# Designing a minibinder for a SpoIIAA-like protein

The target is a SpoIIAA-like protein from Hymenobacter, or possibly one domain of it.

Target sequence: MLPNFLSDTTPLHTTYRPDLHVLVSRWNYQPDASQLPPAYEFLTQDALAHDCRFWLQDIRRRTLNEPEVVQWMLESYFPSIATHLGGRLMVAYLANPSLLQTIQGSSYPSDSSYSTEAFDVQFFTDEAAAMQWLQESTGLSLTARH

The site spans the target's loop and helix from R62 to E75, a helix from S98 to Q104, and strand residues including Y93, Y114 and F123. The binder has 65 residues and three helices.

Starting binder: MKKSKFKLSKDVKEFYREAQELFKKFAKKKGGKGITEKEIEFIFLFLAKRFGDKKTRFLLLLLFL

Predicted structure:
């Protein structure tokens, strides 16, 4: 059985936007490192159920992960889910402005992306900009949306 | 941009190994979990001396994942 439906202690809540073909995940807090893989596997099931390669990850309430978790995500998780979805995974992370500014400084916009053959990740502080980036990424493989 | 694969290069793995040691050191000093923005800035300055500003900003940014 998957994690209980809506638990008050669940680290994230997902909503599929059929009008945009975007899977929206709102992270409620920074989970312990052991909780991240199960939370991402829950997200995987939602993405597969909706056949959705375009994700908005609202991480404004999160802090930083341990590097080991990040290495697992980059080397194993994202490539695996892109394979199962049959195309490149596009993930927009909506991040805490203060933390993002601390790491990136004043030259933030130009160097906030990470790309491989399997996935693209980009960081934003503005949700509208994140959605626009995802919509532009879908323009080559999707019909028009309203 | 096409990167060859999903594997992390040797120098990126070394970067994250050193970052993890610093994270553990700061967490241990406070007797718990968490990292403050001031501590992140110190980690950035320390690692940037060895790995360069641009690479360090990029690799630390990925810790948000």
């Amino acid at each position: 059985m998957l994690p209980n439906f809506l638990s008050d202690t669940t680290p994230l809540h997902t909503t599929y936007r059929p009008d945009l073909h975007v899977l929206v995940s709102r992270w409620n807090y920074q989970p312990d490192a052991s909780q991240l893989p199960p939370a991402y596997e829950f997200l995987t099931q939602d993405a597969l159920a909706h056949d959705c390669r375009f994700w908005l990850q609202d991480i404004r309430r999160r802090t930083l992960n341990e590097p080991e978790v990040v290495q697992w995500m980059l080397e194993s998780y994202f490539p695996s889910i892109a394979t199962h979805l049959g195309g490149r995974l596009m993930v927009a992370y909506l991040a805490n402005p203060s933390l993002l500014q601390t790491i990136q400084g004043s030259s933030y916009p130009s160097d906030s992306s990470y790309s491989t053959e399997a996935f693209d990740v980009q960081f934003f502080t503005d949700e509208a900009a994140a959605m626009q980036w995802l919509q532009e990424s879908t323009g080559l493989s999707l019909t028009a949306r309203h | 941009m096409k990167k060859s694969k999903f594997k992390l290069s040797k120098d990126v793995k070394e970067f994250y190994r050193e970052a993890q040691e610093l994270f553990k050191k700061f967490a241990k000093k406070k007797g718990g979990k968490g990292i403050t923005e001031k501590e992140i800035e110190f980690i950035f300055l320390f690692l940037a001396k060895r790995f360069g500003d641009k690479k360090t900003r990029f690799l630390l940014l990925l810790l948000f994942l």

Nothing is measured in a lab: both the structures and the effect of each substitution are computed. All substitutions are in the binder, and each design is compared with the running best.

## Design 1: K5H

How would binding shift if the binder took on K5H?

Result: It would probably strengthen greatly, and this becomes the running best. In the N-terminal loop, K5 has no stable contact and H5 only grazes target Y114. The binder repositions, bringing its F6 against target P67, V70 and Q71, while its K13 loses a salt bridge to target E75. The gain may come indirectly, from seating the F6 ring on that helix.

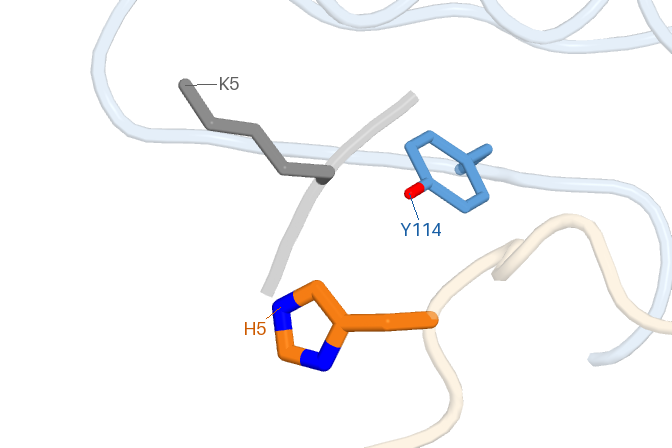
K5H (old side chain gray, new orange) near target Y114 (blue), with the old binder laid onto the new pose. Throughout, dashed lines are the polar contacts of just the one model drawn; only those that persist from model to model count as bonds in the text.

## Design 2: I40R and L65I

Suppose I40R and L65I were introduced. What would happen to binding?

Result: It would probably weaken sharply. In helix 2, I40 packs against target S98, L99 and T102; arginine keeps only T102. At the C-terminus, isoleucine exchanges target L74 for F78. Binder F6 also leaves its new seat. This design cannot separate the two substitutions.

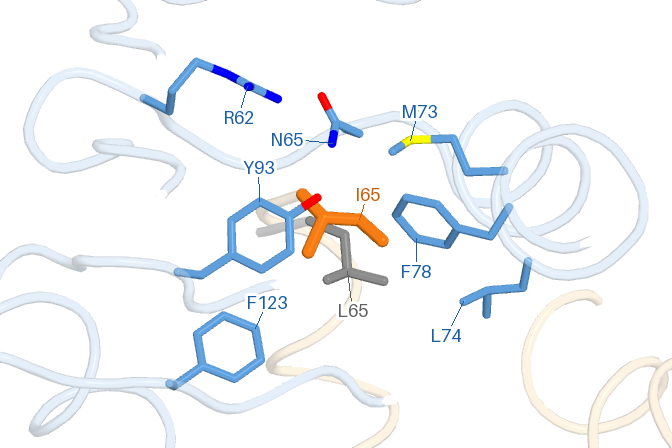
L65I among target M73, L74, F78, Y93 and F123.

## Design 3: K3L

How does predicted affinity change with K3L?

Result: It falls steeply. K3, in the N-terminal loop, has no lasting contact, and leucine merely brushes target S115 and T116. The pose moves, and binder F6 loses target P67, V70 and a backbone hydrogen bond to target Y114, which may be the real cost.

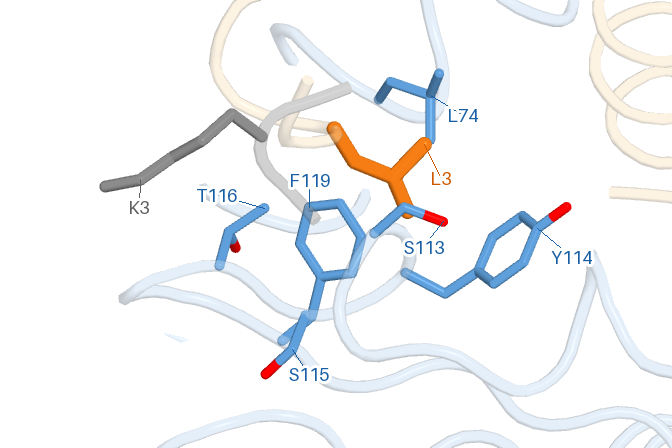
L3 from K3L near target S115 and T116, with the old binder laid onto the new pose.

## Design 4: I40R

How would binding shift with I40R alone?

Result: It would likely weaken greatly, and no reliable pose emerges. A long, charged side chain seems ill suited to isoleucine's place against target L99 and T102. This substitution could account for the drop in design 2 by itself.

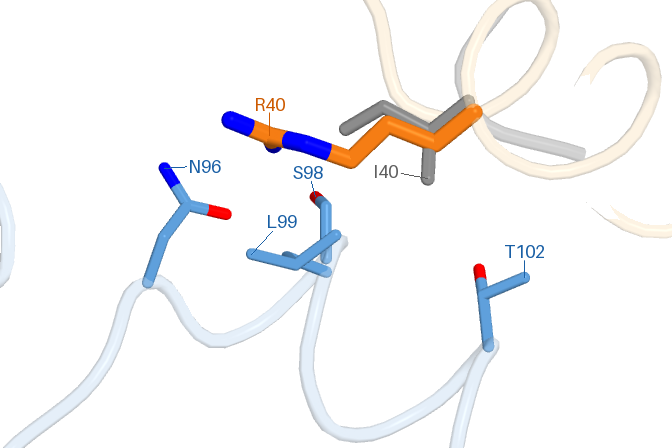
I40R near target S98, L99 and T102, with the variant laid onto the earlier pose.

## Design 5: F64L

Suppose F64L were introduced. What would happen to binding?

Result: It would probably weaken. In helix 3, F64 rests on target T63, L64 and L99. Leucine gives up T63 and reaches target I103 and F123, while binder F6 slips from its seat. The larger, flat ring may fit this hollow better.

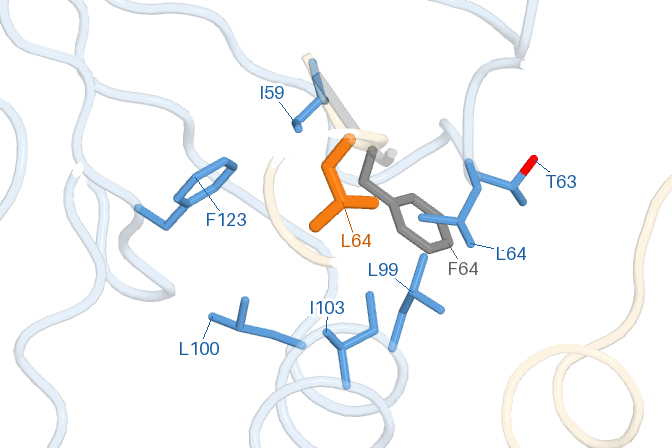
F64L among target T63, L64, L99, I103 and F123.

## Design 6: G34D

How does predicted affinity change with G34D?

Result: It holds steady, and the running best stands. Neither glycine nor aspartate at this loop position makes a stable target contact, so the new charge probably has little to act on.

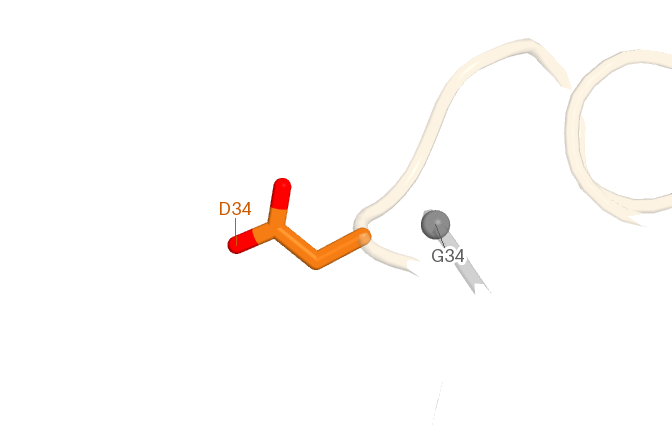
G34D, with no target residue close enough to draw.

## Design 7: L63N

How would binding shift if the binder took on L63N?

Result: It would likely weaken. In helix 3, L63 packs on target P67 and hydrogen-bonds through its backbone to target N65. Asparagine still bonds to N65 but trades P67 for target L64 and V70, and binder F6 is displaced. A polar amide is probably a poorer partner for the proline ring.

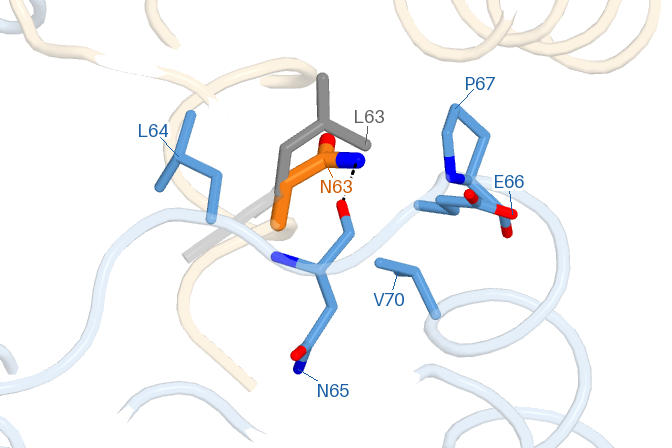
L63N beside target L64, N65, P67 and V70.

## Design 8: Y16F and L60K

Suppose Y16F and L60K were introduced. What would happen to binding?

Result: It would probably weaken sharply. In helix 1, Y16 lies along target L64 to P67; phenylalanine, lacking the hydroxyl, moves to target P67 and V70. In helix 3, lysine keeps leucine's contact with target I103 and bonds to its backbone, but binder F6 loses its seat. Either substitution could be responsible.

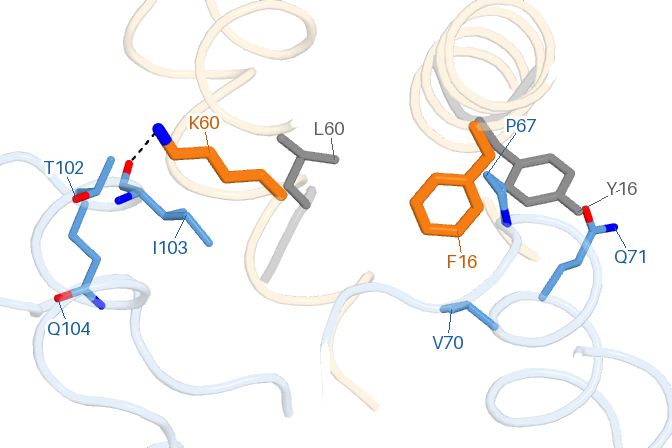
Y16F and L60K near target P67, V70 and I103, with the old binder laid onto the new pose.

## Design 9: Q20D

How does predicted affinity change with Q20D?

Result: It falls steeply. Q20, in helix 1, only skims target L64. Aspartate meets target P67 in a shifted pose that unseats binder F6. Repulsion from target E66 and E68 is conceivable, but the contacts do not establish it.

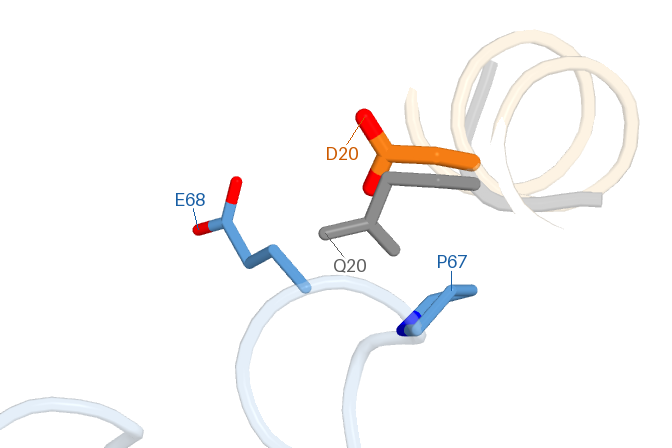
Q20D near target P67 and E68, with the old binder laid onto the new pose.

## Design 10: L8V and L65I

How would binding shift if the binder took on L8V and L65I?

Result: It would probably strengthen, and both join K5H in the running best. In the N-terminal loop, valine keeps leucine's packing on target P67, E68 and Q71 and adds a backbone hydrogen bond to Q71. I65 retains target M73, L74, Y93 and F123, adds V70, and moves its backbone bond from target N65 to Y40. These beta-branched side chains may fit more snugly, but neither can be credited alone.

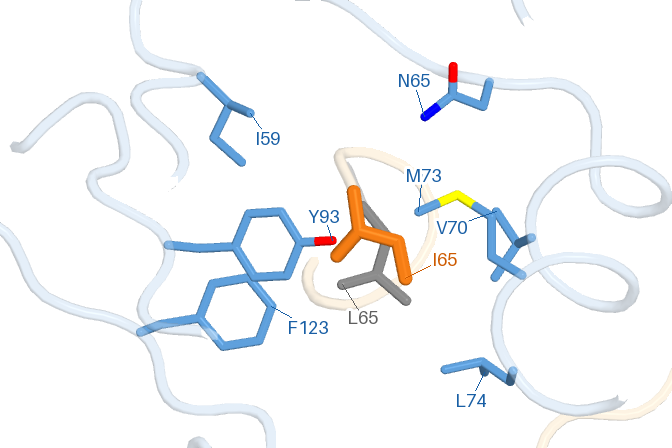
L65I among target V70, M73, L74, Y93 and F123.

## Design 11: L61I

Suppose L61I were introduced. What would happen to binding?

Result: Probably little change at all, so L61 stays. This helix 3 position keeps target F123 and swaps target S112 for L100 and I103. Either hydrophobic shape appears to serve.

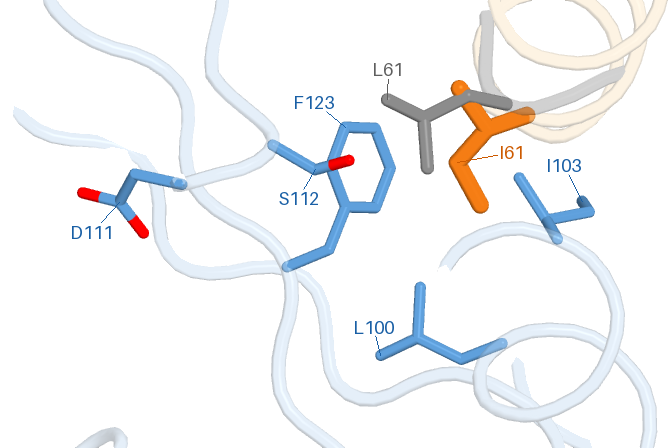
L61I among target L100, I103, S112 and F123.

## Design 12: V12E and I40R

How does predicted affinity change with V12E and I40R?

Result: It falls steeply, leaving no dependable pose. Charges replace two nonpolar side chains: V12 in helix 1, against target P67, and I40, against target S98, L99 and T102. Since I40R does this alone, the effect of V12E is unknown.

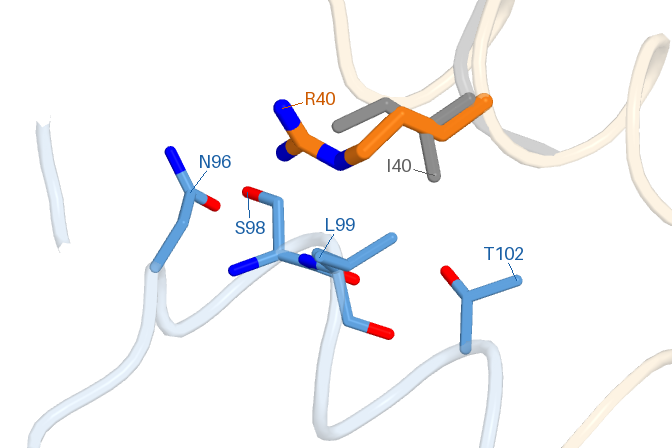
I40R near target S98, L99 and T102, with the variant laid onto the earlier pose.

## Design 13: Y16F and I40R

How would binding shift with Y16F and I40R?

Result: It would likely weaken greatly. F16 leaves target L64, N65 and E66 for V70 and Q71, keeping P67. R40 hardly reaches target T102, and binder F6 is dislodged. I40R again obscures its partner's effect.

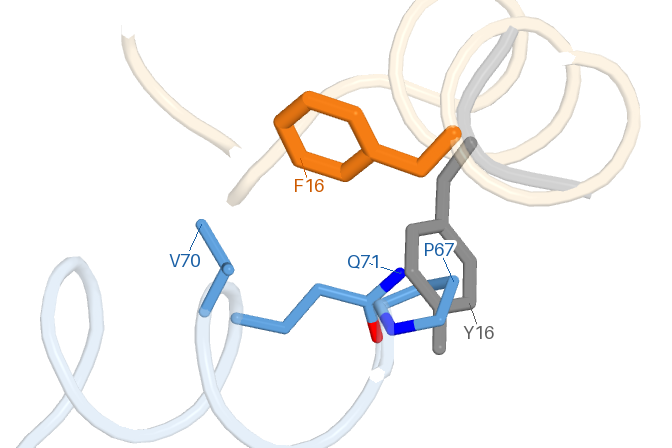
Y16F near target P67, V70 and Q71, with the old binder laid onto the new pose.

## Design 14: F23W

Suppose F23W were introduced. What would happen to binding?

Result: It would probably weaken sharply. In helix 1, F23 packs against target L64, whereas tryptophan lies over target N65, E66 and P67. The bulkier ring may push the binder out of register, as its F6 moves off the helix to target E117.

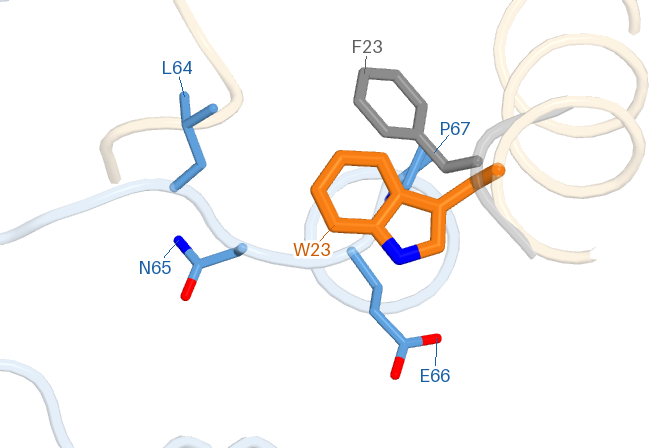
F23W beside target L64 to P67, with the old binder laid onto the new pose.

## Design 15: F64L

How does predicted affinity change with F64L in the current running best?

Result: It falls steeply, more than in design 5. Leucine again reaches target I103 and F123, here losing target R62 and T63. Neighboring binder I65 lets go of target V70 and L74, suggesting that the ring helps position the C-terminus.

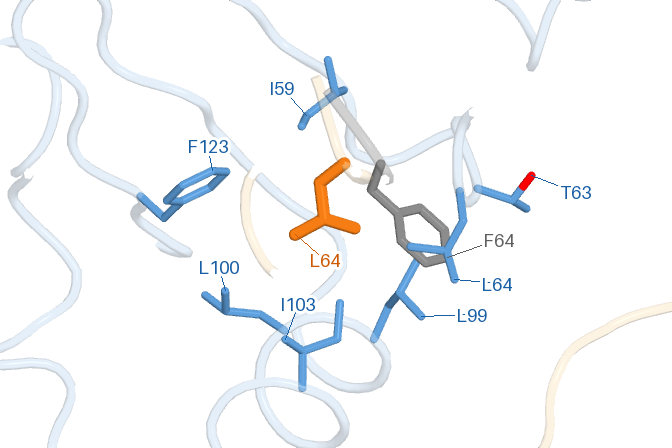
F64L among target T63, L64, L99, I103 and F123.

## Design 16: V8Y

How would binding shift if the binder took on V8Y?

Result: It would likely weaken greatly. Tyrosine abandons valine's contacts with target P67, E68 and Q71 for target E75, and binder F6 loses its seat. The ring is probably too large for this spot.

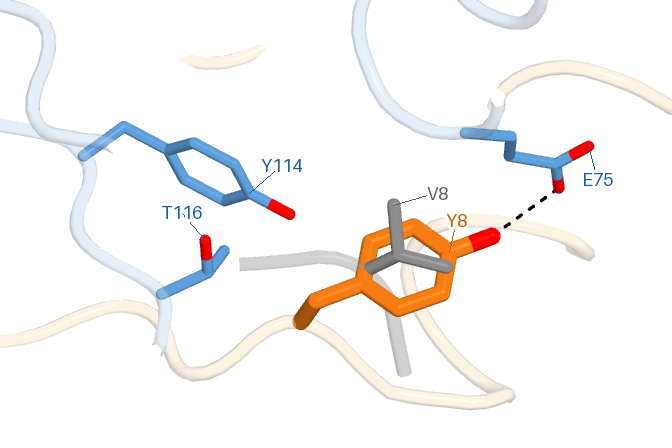
V8Y near target E75, with the old binder laid onto the new pose.

## Design 17: L60K

Suppose L60K were introduced alone. What would happen to binding?

Result: It would probably weaken sharply, and no trustworthy pose is found. L60 packs against target I103, a nonpolar surface that likely disfavors a charge. L60K could therefore explain design 8 without Y16F.

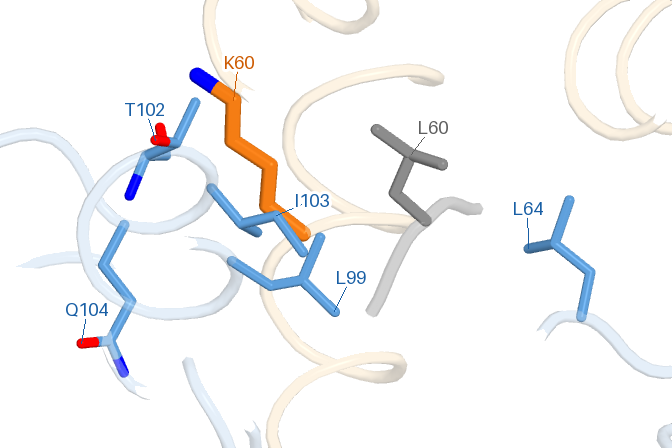
L60K near target I103, with the variant laid onto the earlier pose.

## The overall best

Design 10, carrying K5H, L8V and L65I, has a confidently modelled interface and is predicted to bind far better than the start.

Final binder: MKKSHFKVSKDVKEFYREAQELFKKFAKKKGGKGITEKEIEFIFLFLAKRFGDKKTRFLLLLLFI

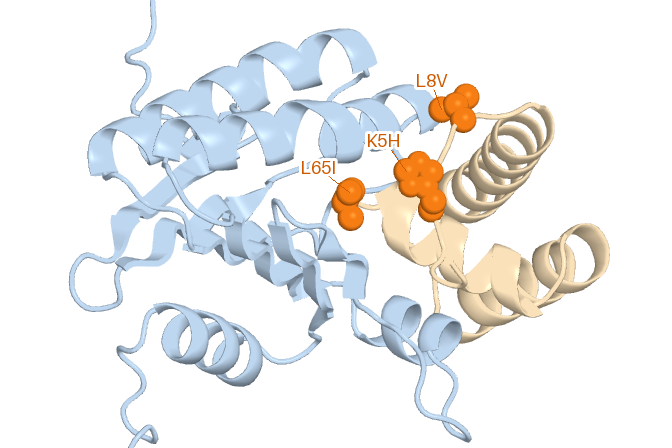
The final complex, with the target pale blue, the binder pale orange and the changed side chains as orange spheres.

## What this target wants

The predictions favor a largely hydrophobic interface. At the binder's N-terminus, they favor H5, a compact side chain such as V8, and F6 seated on target P67, V70 and Q71. Most weakened designs lose that seat, though F6 itself is never varied.

At the other end, they favor nonpolar L60 on target I103, leucine or isoleucine at 61 on target F123, L63 on target P67, aromatic F64 on target L64 and L99, and an aliphatic residue at 65 against target M73 and Y93. In between, I40 covers target L99 and T102, and F23 covers target L64. Y16 lines the target's loop but is never changed alone.

The predictions argue against positive charge at binder positions 40 and 60, larger rings at 8 and 23, asparagine at 63 and leucine at 64. They also disfavor K3L and Q20D, so even positions with little target contact can affect the modelled pose.